Student: What surface does this nanobody cover? The target is a bacterial RNA-binding S4 domain-containing protein.

Target: MPENRIKITTEFIKLDALLKFASLVGSGGEAKQLIQDGEVRVNGEVCTMRGKKIRPGDSVELDGQKVIVE

Starting nanobody, numbered sequentially: QVQLQESGGGLVQAGGSLRLSCTTSGFDDSVRKMSWFRQAPGEEREFVGEIRISSGRTRYADSVKGRFTISRDNAKNTFYLQMNSLKTEDTAVYYCARSRFASLRFIGPEYFDPWGQGTQVTVSS

Predicted starting complex, target first:
């Protein structure tokens, strides 16, 4: 399974910020729209909360791409 | 195999209106958006607008914003492009196309499959 691994130095990163940091979107506005439209999965389940706290060990998927936070 | 078919093209005077249809022949859960493109002779295909399948949210090229509207008939698997206040610059072959990508990183023509065969729109002055 193709995986992108992203290390964070904080306890968590918000979902919309993670999408930007991982270069899965071009802007925070796009991240917000995609999340609210149900296009993003966290740990295999659709998440519509742009401020969802993503922690080491969590996975996020968009457009068939998976990011694992470390 | 999924196929797309455009219809509704024709000859119209500047200032007029025309509605294009794009009908799909199959079901595909991977589709995230439907887009309209156009191509004038000697030019590359140009994005016109799109509709996101999940939410119905639309986006348009600046050159058509406010004049063109994309809509969907869920019961018929049909998408429409309503073109109002047509200009001679709108003359082109219009294509519908499908994409499995939701994000704007994937907006080039290479990220769309399948494409329709196209329908000619000619706007006379």

Tutor: An acidic patch spanning a helix and nearby loops and strands. All structures and binding changes here are computed predictions, not laboratory measurements.

Student: The starting design is our reference. What about leucine in place of Arg52, serine in place of Arg57 and methionine in place of Phe106?

Tutor: It ranks worse, with no reliable pose. Both CDR2 arginines form salt bridges with target Asp37 in the reference, so removing their charge may contribute.

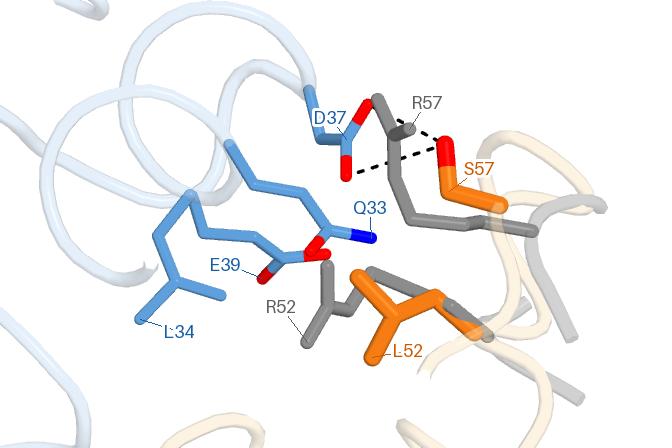
Leu52 and Ser57 near target Asp37 and Glu39, with old side chains gray, new ones orange and target residues blue. In every panel, a dashed line is a polar contact in that particular model; the discussion ignores those that don't recur across predictions.

Student: And serine in place of Ala102, with phenylalanine in place of Leu104?

Tutor: Predicted binding is stronger, making this the reference. Both CDR3 positions keep their backbone hydrogen bonds, and serine's hydroxyl adds a bond to target Asp63. Binder salt bridges also shift: Arg52 from target Asp37 to Glu30, and Arg32 from target Glu39 to Asp63. Either edit could be responsible.

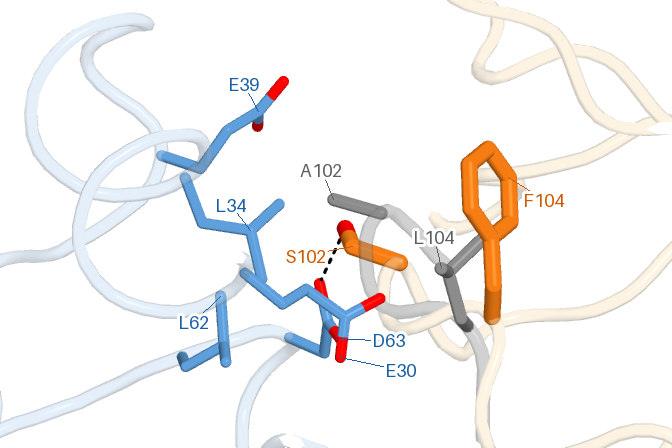
Ser102 and Phe104 with target Glu30, Glu39 and Asp63.

Student: Valine in place of Arg52, asparagine in place of Ser55 and threonine in place of Arg100?

Tutor: Predicted affinity falls sharply, and the placement is uncertain. Valine cannot reproduce Arg52's salt bridge to target Glu30 or its hydrogen bond to Gln33, a plausible cost.

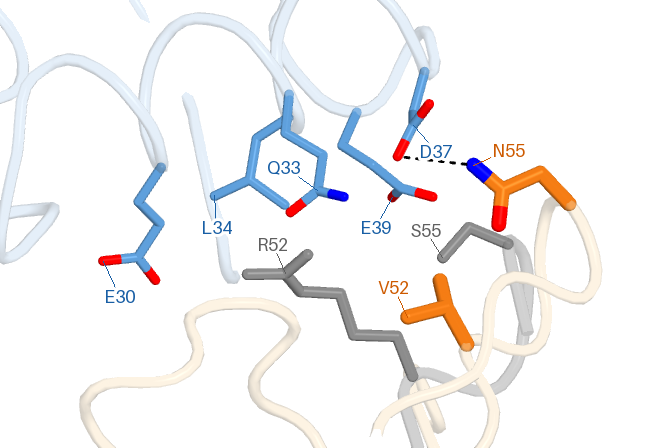
Val52 and Asn55 with target Glu30, Gln33 and Asp37.

Student: What about glycine in place of both Ser102 and Ser103, and lysine in place of Arg105?

Tutor: That ranks far worse, without a dependable pose. The serines hydrogen-bond to target Asp63 and Glu30 in the reference; glycines lack hydroxyls and may loosen the loop. Lysine stays positive but may miss arginine's bond to the target's Ser23 backbone.

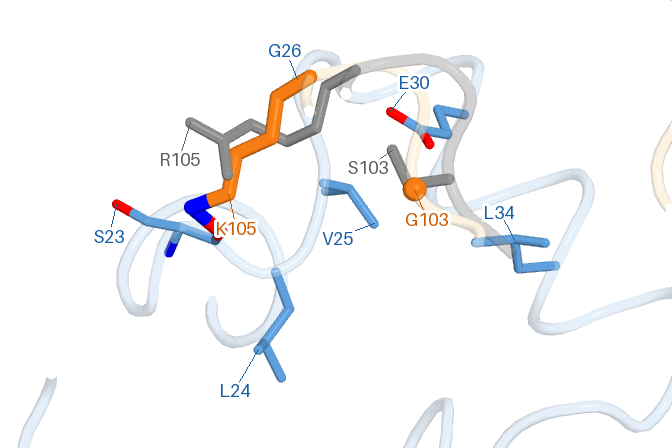
Lys105 and Gly103 with target Ser23, Val25 and Glu30.

Student: Arginine in place of Ser54, glycine in place of Ser55 and asparagine in place of Arg57?

Tutor: This comes out ahead in the prediction and becomes the reference. Where serine offers target Glu39 a hydrogen bond, Arg54 forms a salt bridge and also reaches the Gly38 backbone. Binder Arg32 returns to Glu39 too. Those gains may outweigh losing Arg57's bridge to target Asp37.

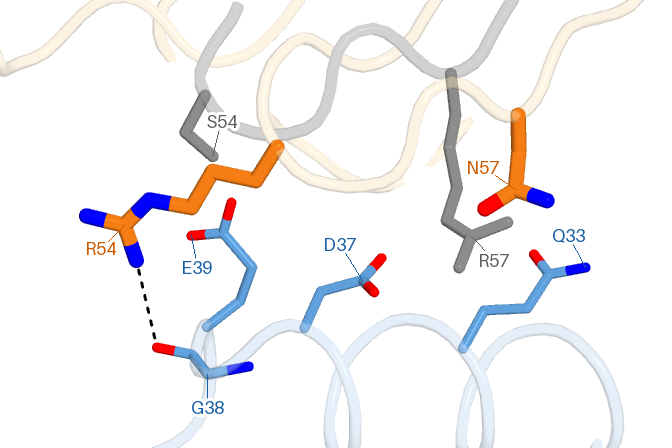
Arg54 and Asn57 with target Gln33, Asp37, Gly38 and Glu39.

Student: Next, threonine in place of Ser102, asparagine in place of Ser103 and tyrosine in place of Phe106?

Tutor: It underperforms badly in silico, leaving the pose unresolved. Larger side chains may not fit where the serines bond to target Asp63 and Glu30.

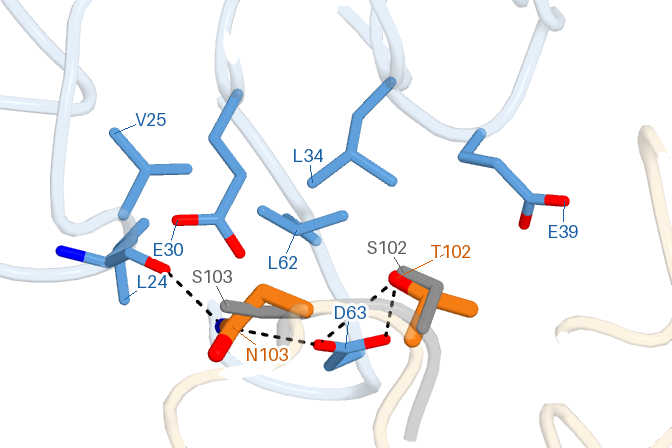
Asn103 and Thr102 with target Glu30, Glu39 and Asp63.

Student: How about arginine in place of Asn57, and alanine in place of both Ser102 and Phe106?

Tutor: Predicted binding is weaker. Target Asp63 loses the serine's hydroxyl bond and the phenylalanine's packing, while Arg57 lies against target Gln33 without regaining its salt bridge.

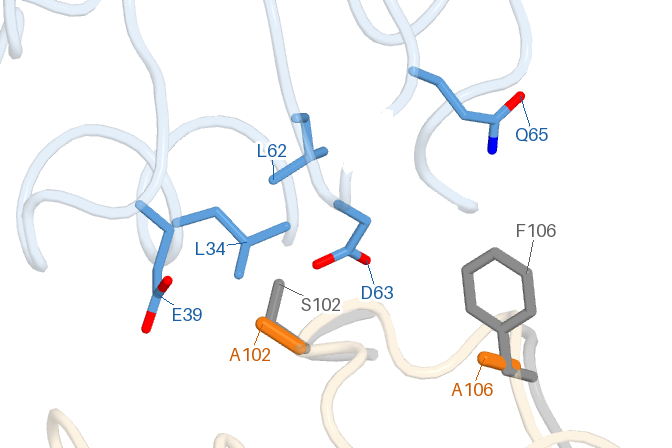
Ala102 and Ala106 with target Glu39 and Asp63.

Student: Histidine in place of Arg32, valine in place of Gly55 and arginine in place of Ser103?

Tutor: This round ranks far worse, with no trustworthy pose. Mostly neutral histidine is probably a poor substitute in CDR1's salt bridge to target Glu39, and arginine may crowd serine's spot beside target Glu30.

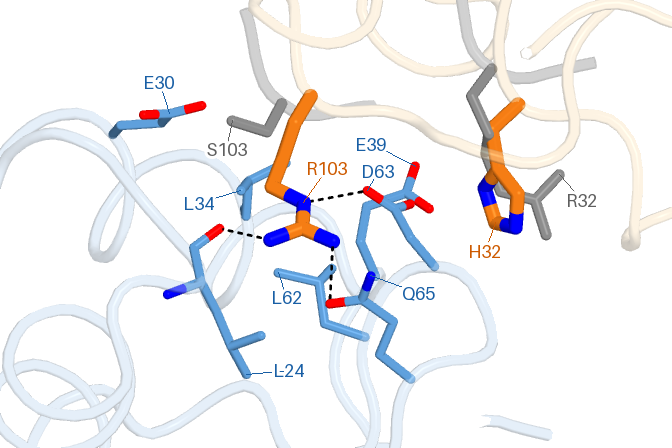
Arg103 and His32 with target Glu30, Glu39 and Asp63.

Student: What does tyrosine in place of Arg54 do, with serine in place of Phe106?

Tutor: Predicted affinity drops steeply. Uncharged tyrosine only grazes target Glu39, giving up the salt bridge, and little serine loses the ring's contact with target Asp63.

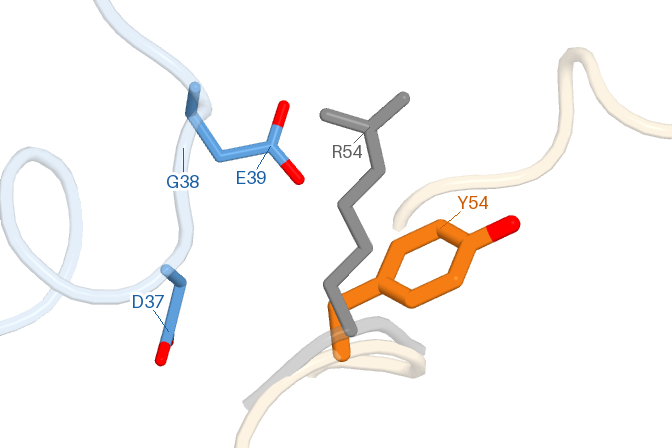
Tyr54 with target Asp37, Gly38 and Glu39.

Student: Glutamate in place of Ser102 and threonine in place of Arg105?

Tutor: The pair comes out far behind in the prediction and cannot be placed reliably. Target Glu39 and Asp63 would likely repel glutamate, and threonine seems too short for arginine's bonds to the target backbone at Ser23 and Leu24.

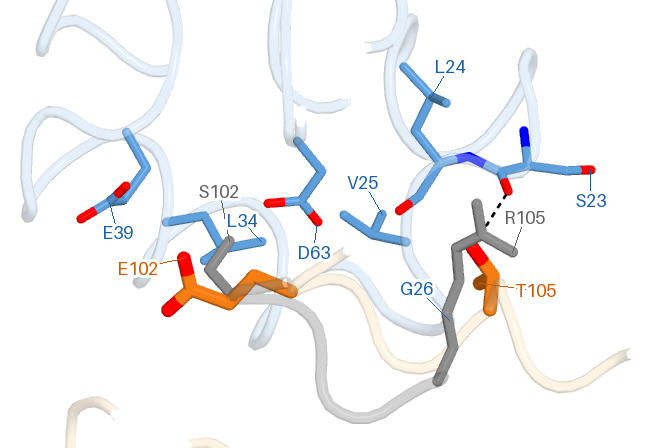
Thr105 and Glu102 with target Ser23, Leu24, Glu39 and Asp63.

Student: And alanine in place of Arg32, proline in place of Phe101 and glycine in place of Ser103?

Tutor: Predicted binding is much weaker, the pose uncertain. The side chains bonding to target Glu39 and Glu30 are gone, and proline may distort CDR3 beside target Asp63.

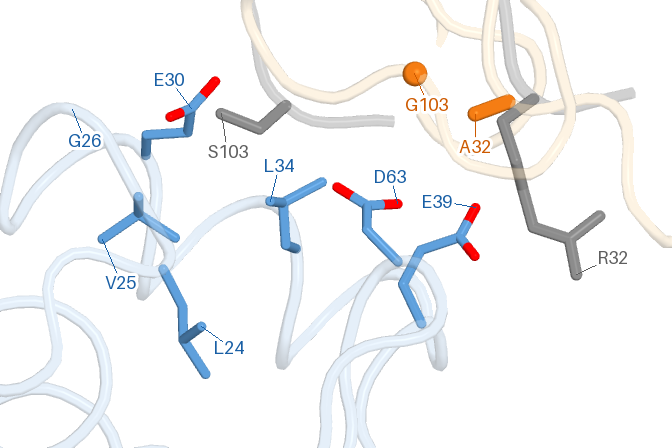
Gly103 and Ala32, overlaid on the reference pose, with target Glu30 and Glu39.

Student: Glycine in place of Arg52, phenylalanine in place of Arg54 and asparagine in place of Gly55?

Tutor: It ranks far worse and finds no convincing placement. CDR2 gives up its charged partners for target Glu30 and Glu39, which probably matters.

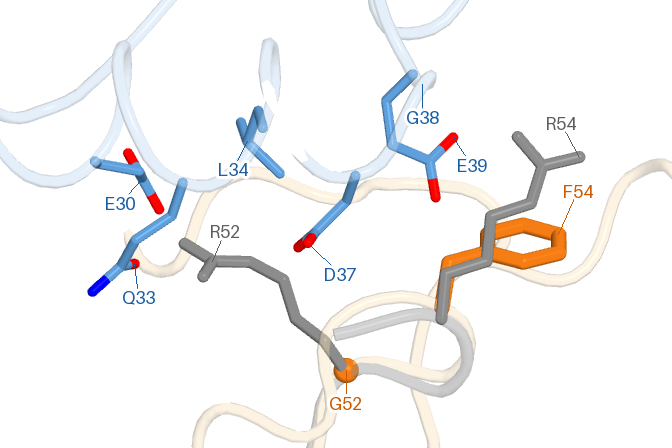
Phe54 and Gly52, overlaid on the reference pose, with target Glu30 and Glu39.

Student: What about serine in place of both Gly55 and Phe106?

Tutor: That greatly underperforms in silico, with no clear pose. Earlier references accommodate Ser55, so losing the ring against target Asp63 is the likelier cause, though it is not isolated.

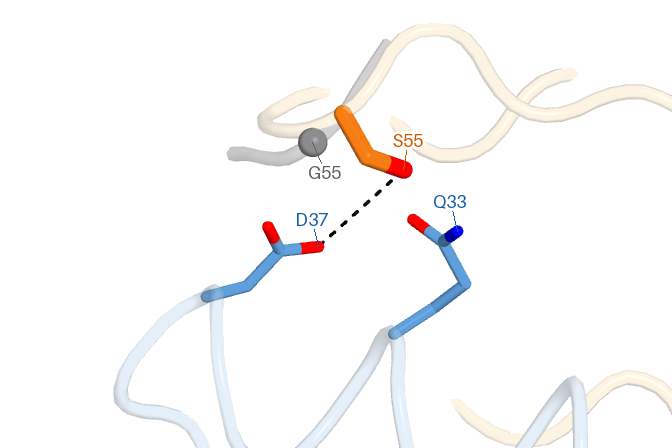
Ser55 with target Gln33 and Asp37.

Student: Tyrosine in place of both Arg54 and Arg100, with glutamine in place of Asn57?

Tutor: Predicted affinity falls a long way. Gln57 gains a hydrogen bond to target Asp37, but position 54 loses its bridge to target Glu39, and binder Phe106 no longer rests against target Asp63.

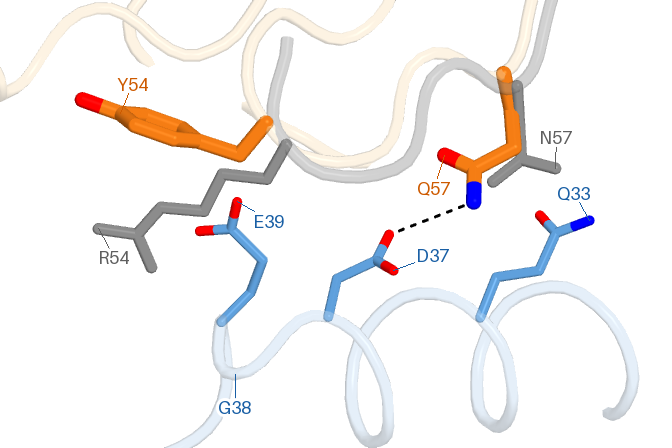
Tyr54 and Gln57 with target Gln33, Asp37 and Glu39.

Student: And tyrosine in place of Arg54, lysine in place of Phe101 and serine in place of Phe106?

Tutor: The prediction puts it far behind. Lys101 bonds to the target's Asp63 backbone, apparently too little to offset the missing salt bridge at 54 and ring at 106.

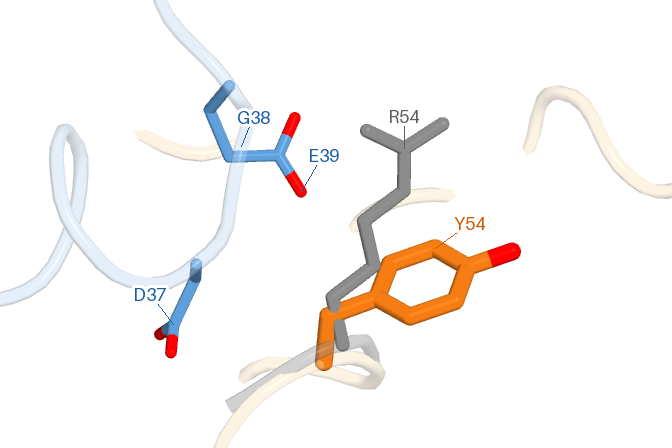
Tyr54 shown with target Asp37, Gly38 and Glu39.

Student: Lysine in place of Arg100, leucine in place of Phe101 and tyrosine in place of Phe106?

Tutor: It ranks better and becomes the reference. Tyr106 keeps a ring against target Asp63 and adds a hydrogen bond to Gln65. Leu101 preserves packing against Asp63, while Lys100 stays peripheral. The new bond may help, which suggests that the earlier Tyr106 variant suffers from its serine replacements.

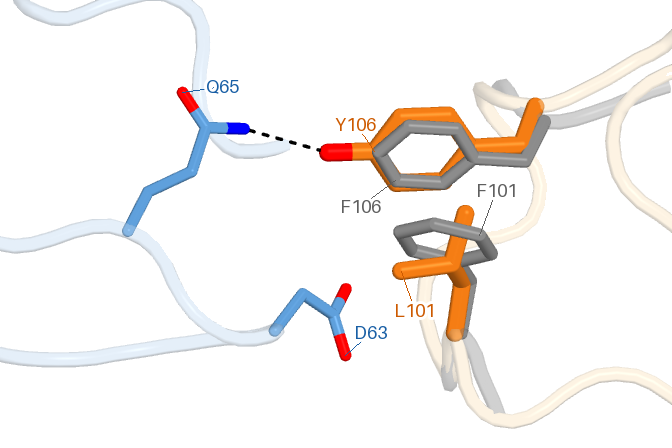
Tyr106 and Leu101 with target Asp63 and Gln65.

Student: How about valine in place of Arg32, glutamine in place of Arg52 and alanine in place of Ser102?

Tutor: Predicted binding is far weaker, with no settled pose. The edits remove charges paired with target Glu39 and Glu30 and a hydroxyl bonded to Asp63; any could matter.

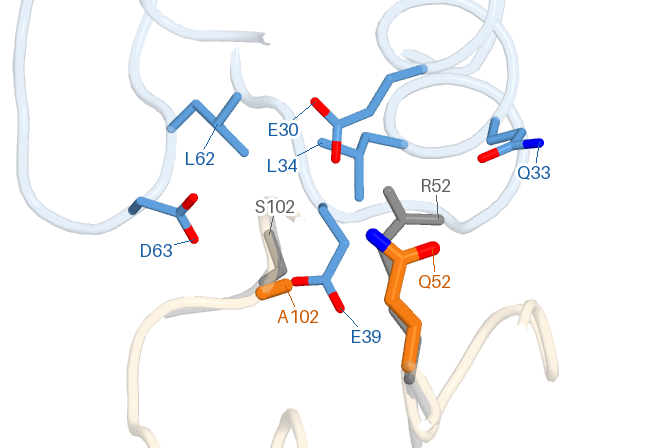
Ala102 and Gln52, overlaid on the reference pose, with target Glu30, Gln33 and Asp63.

Student: Which design is best overall?

Tutor: The one carrying Arg54, Gly55, Asn57, Lys100, Leu101, Ser102, Phe104 and Tyr106. It ranks far better than the start, with moderate confidence in its predicted interface.

Final design: QVQLQESGGGLVQAGGSLRLSCTTSGFDDSVRKMSWFRQAPGEEREFVGEIRIRGGNTRYADSVKGRFTISRDNAKNTFYLQMNSLKTEDTAVYYCARSKLSSFRYIGPEYFDPWGQGTQVTVSS

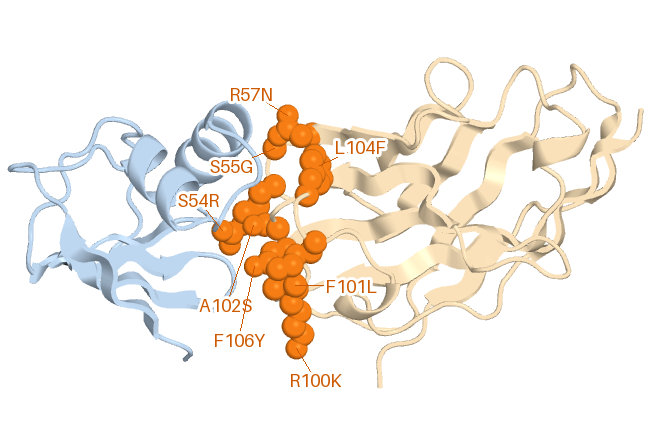
The final complex, target pale blue and binder pale orange, with side chains that differ from the start as orange spheres.

Student: So what does this target want from a binder?

Tutor: The predictions favor arginines facing its glutamates: binder positions 32 and 54 at Glu39, and 52 at Glu30. In CDR3, they favor small serines at 102 and 103 bonding to target Asp63 and Glu30, Arg105 reaching the target's Ser23 backbone, and Leu101 and an aromatic 106 against Asp63, with tyrosine also reaching target Gln65. Because the edits come in groups, these preferences are inferences. They argue against removing those arginines, putting bulky or acidic residues or glycine in place of those serines, or shrinking the ring at 106.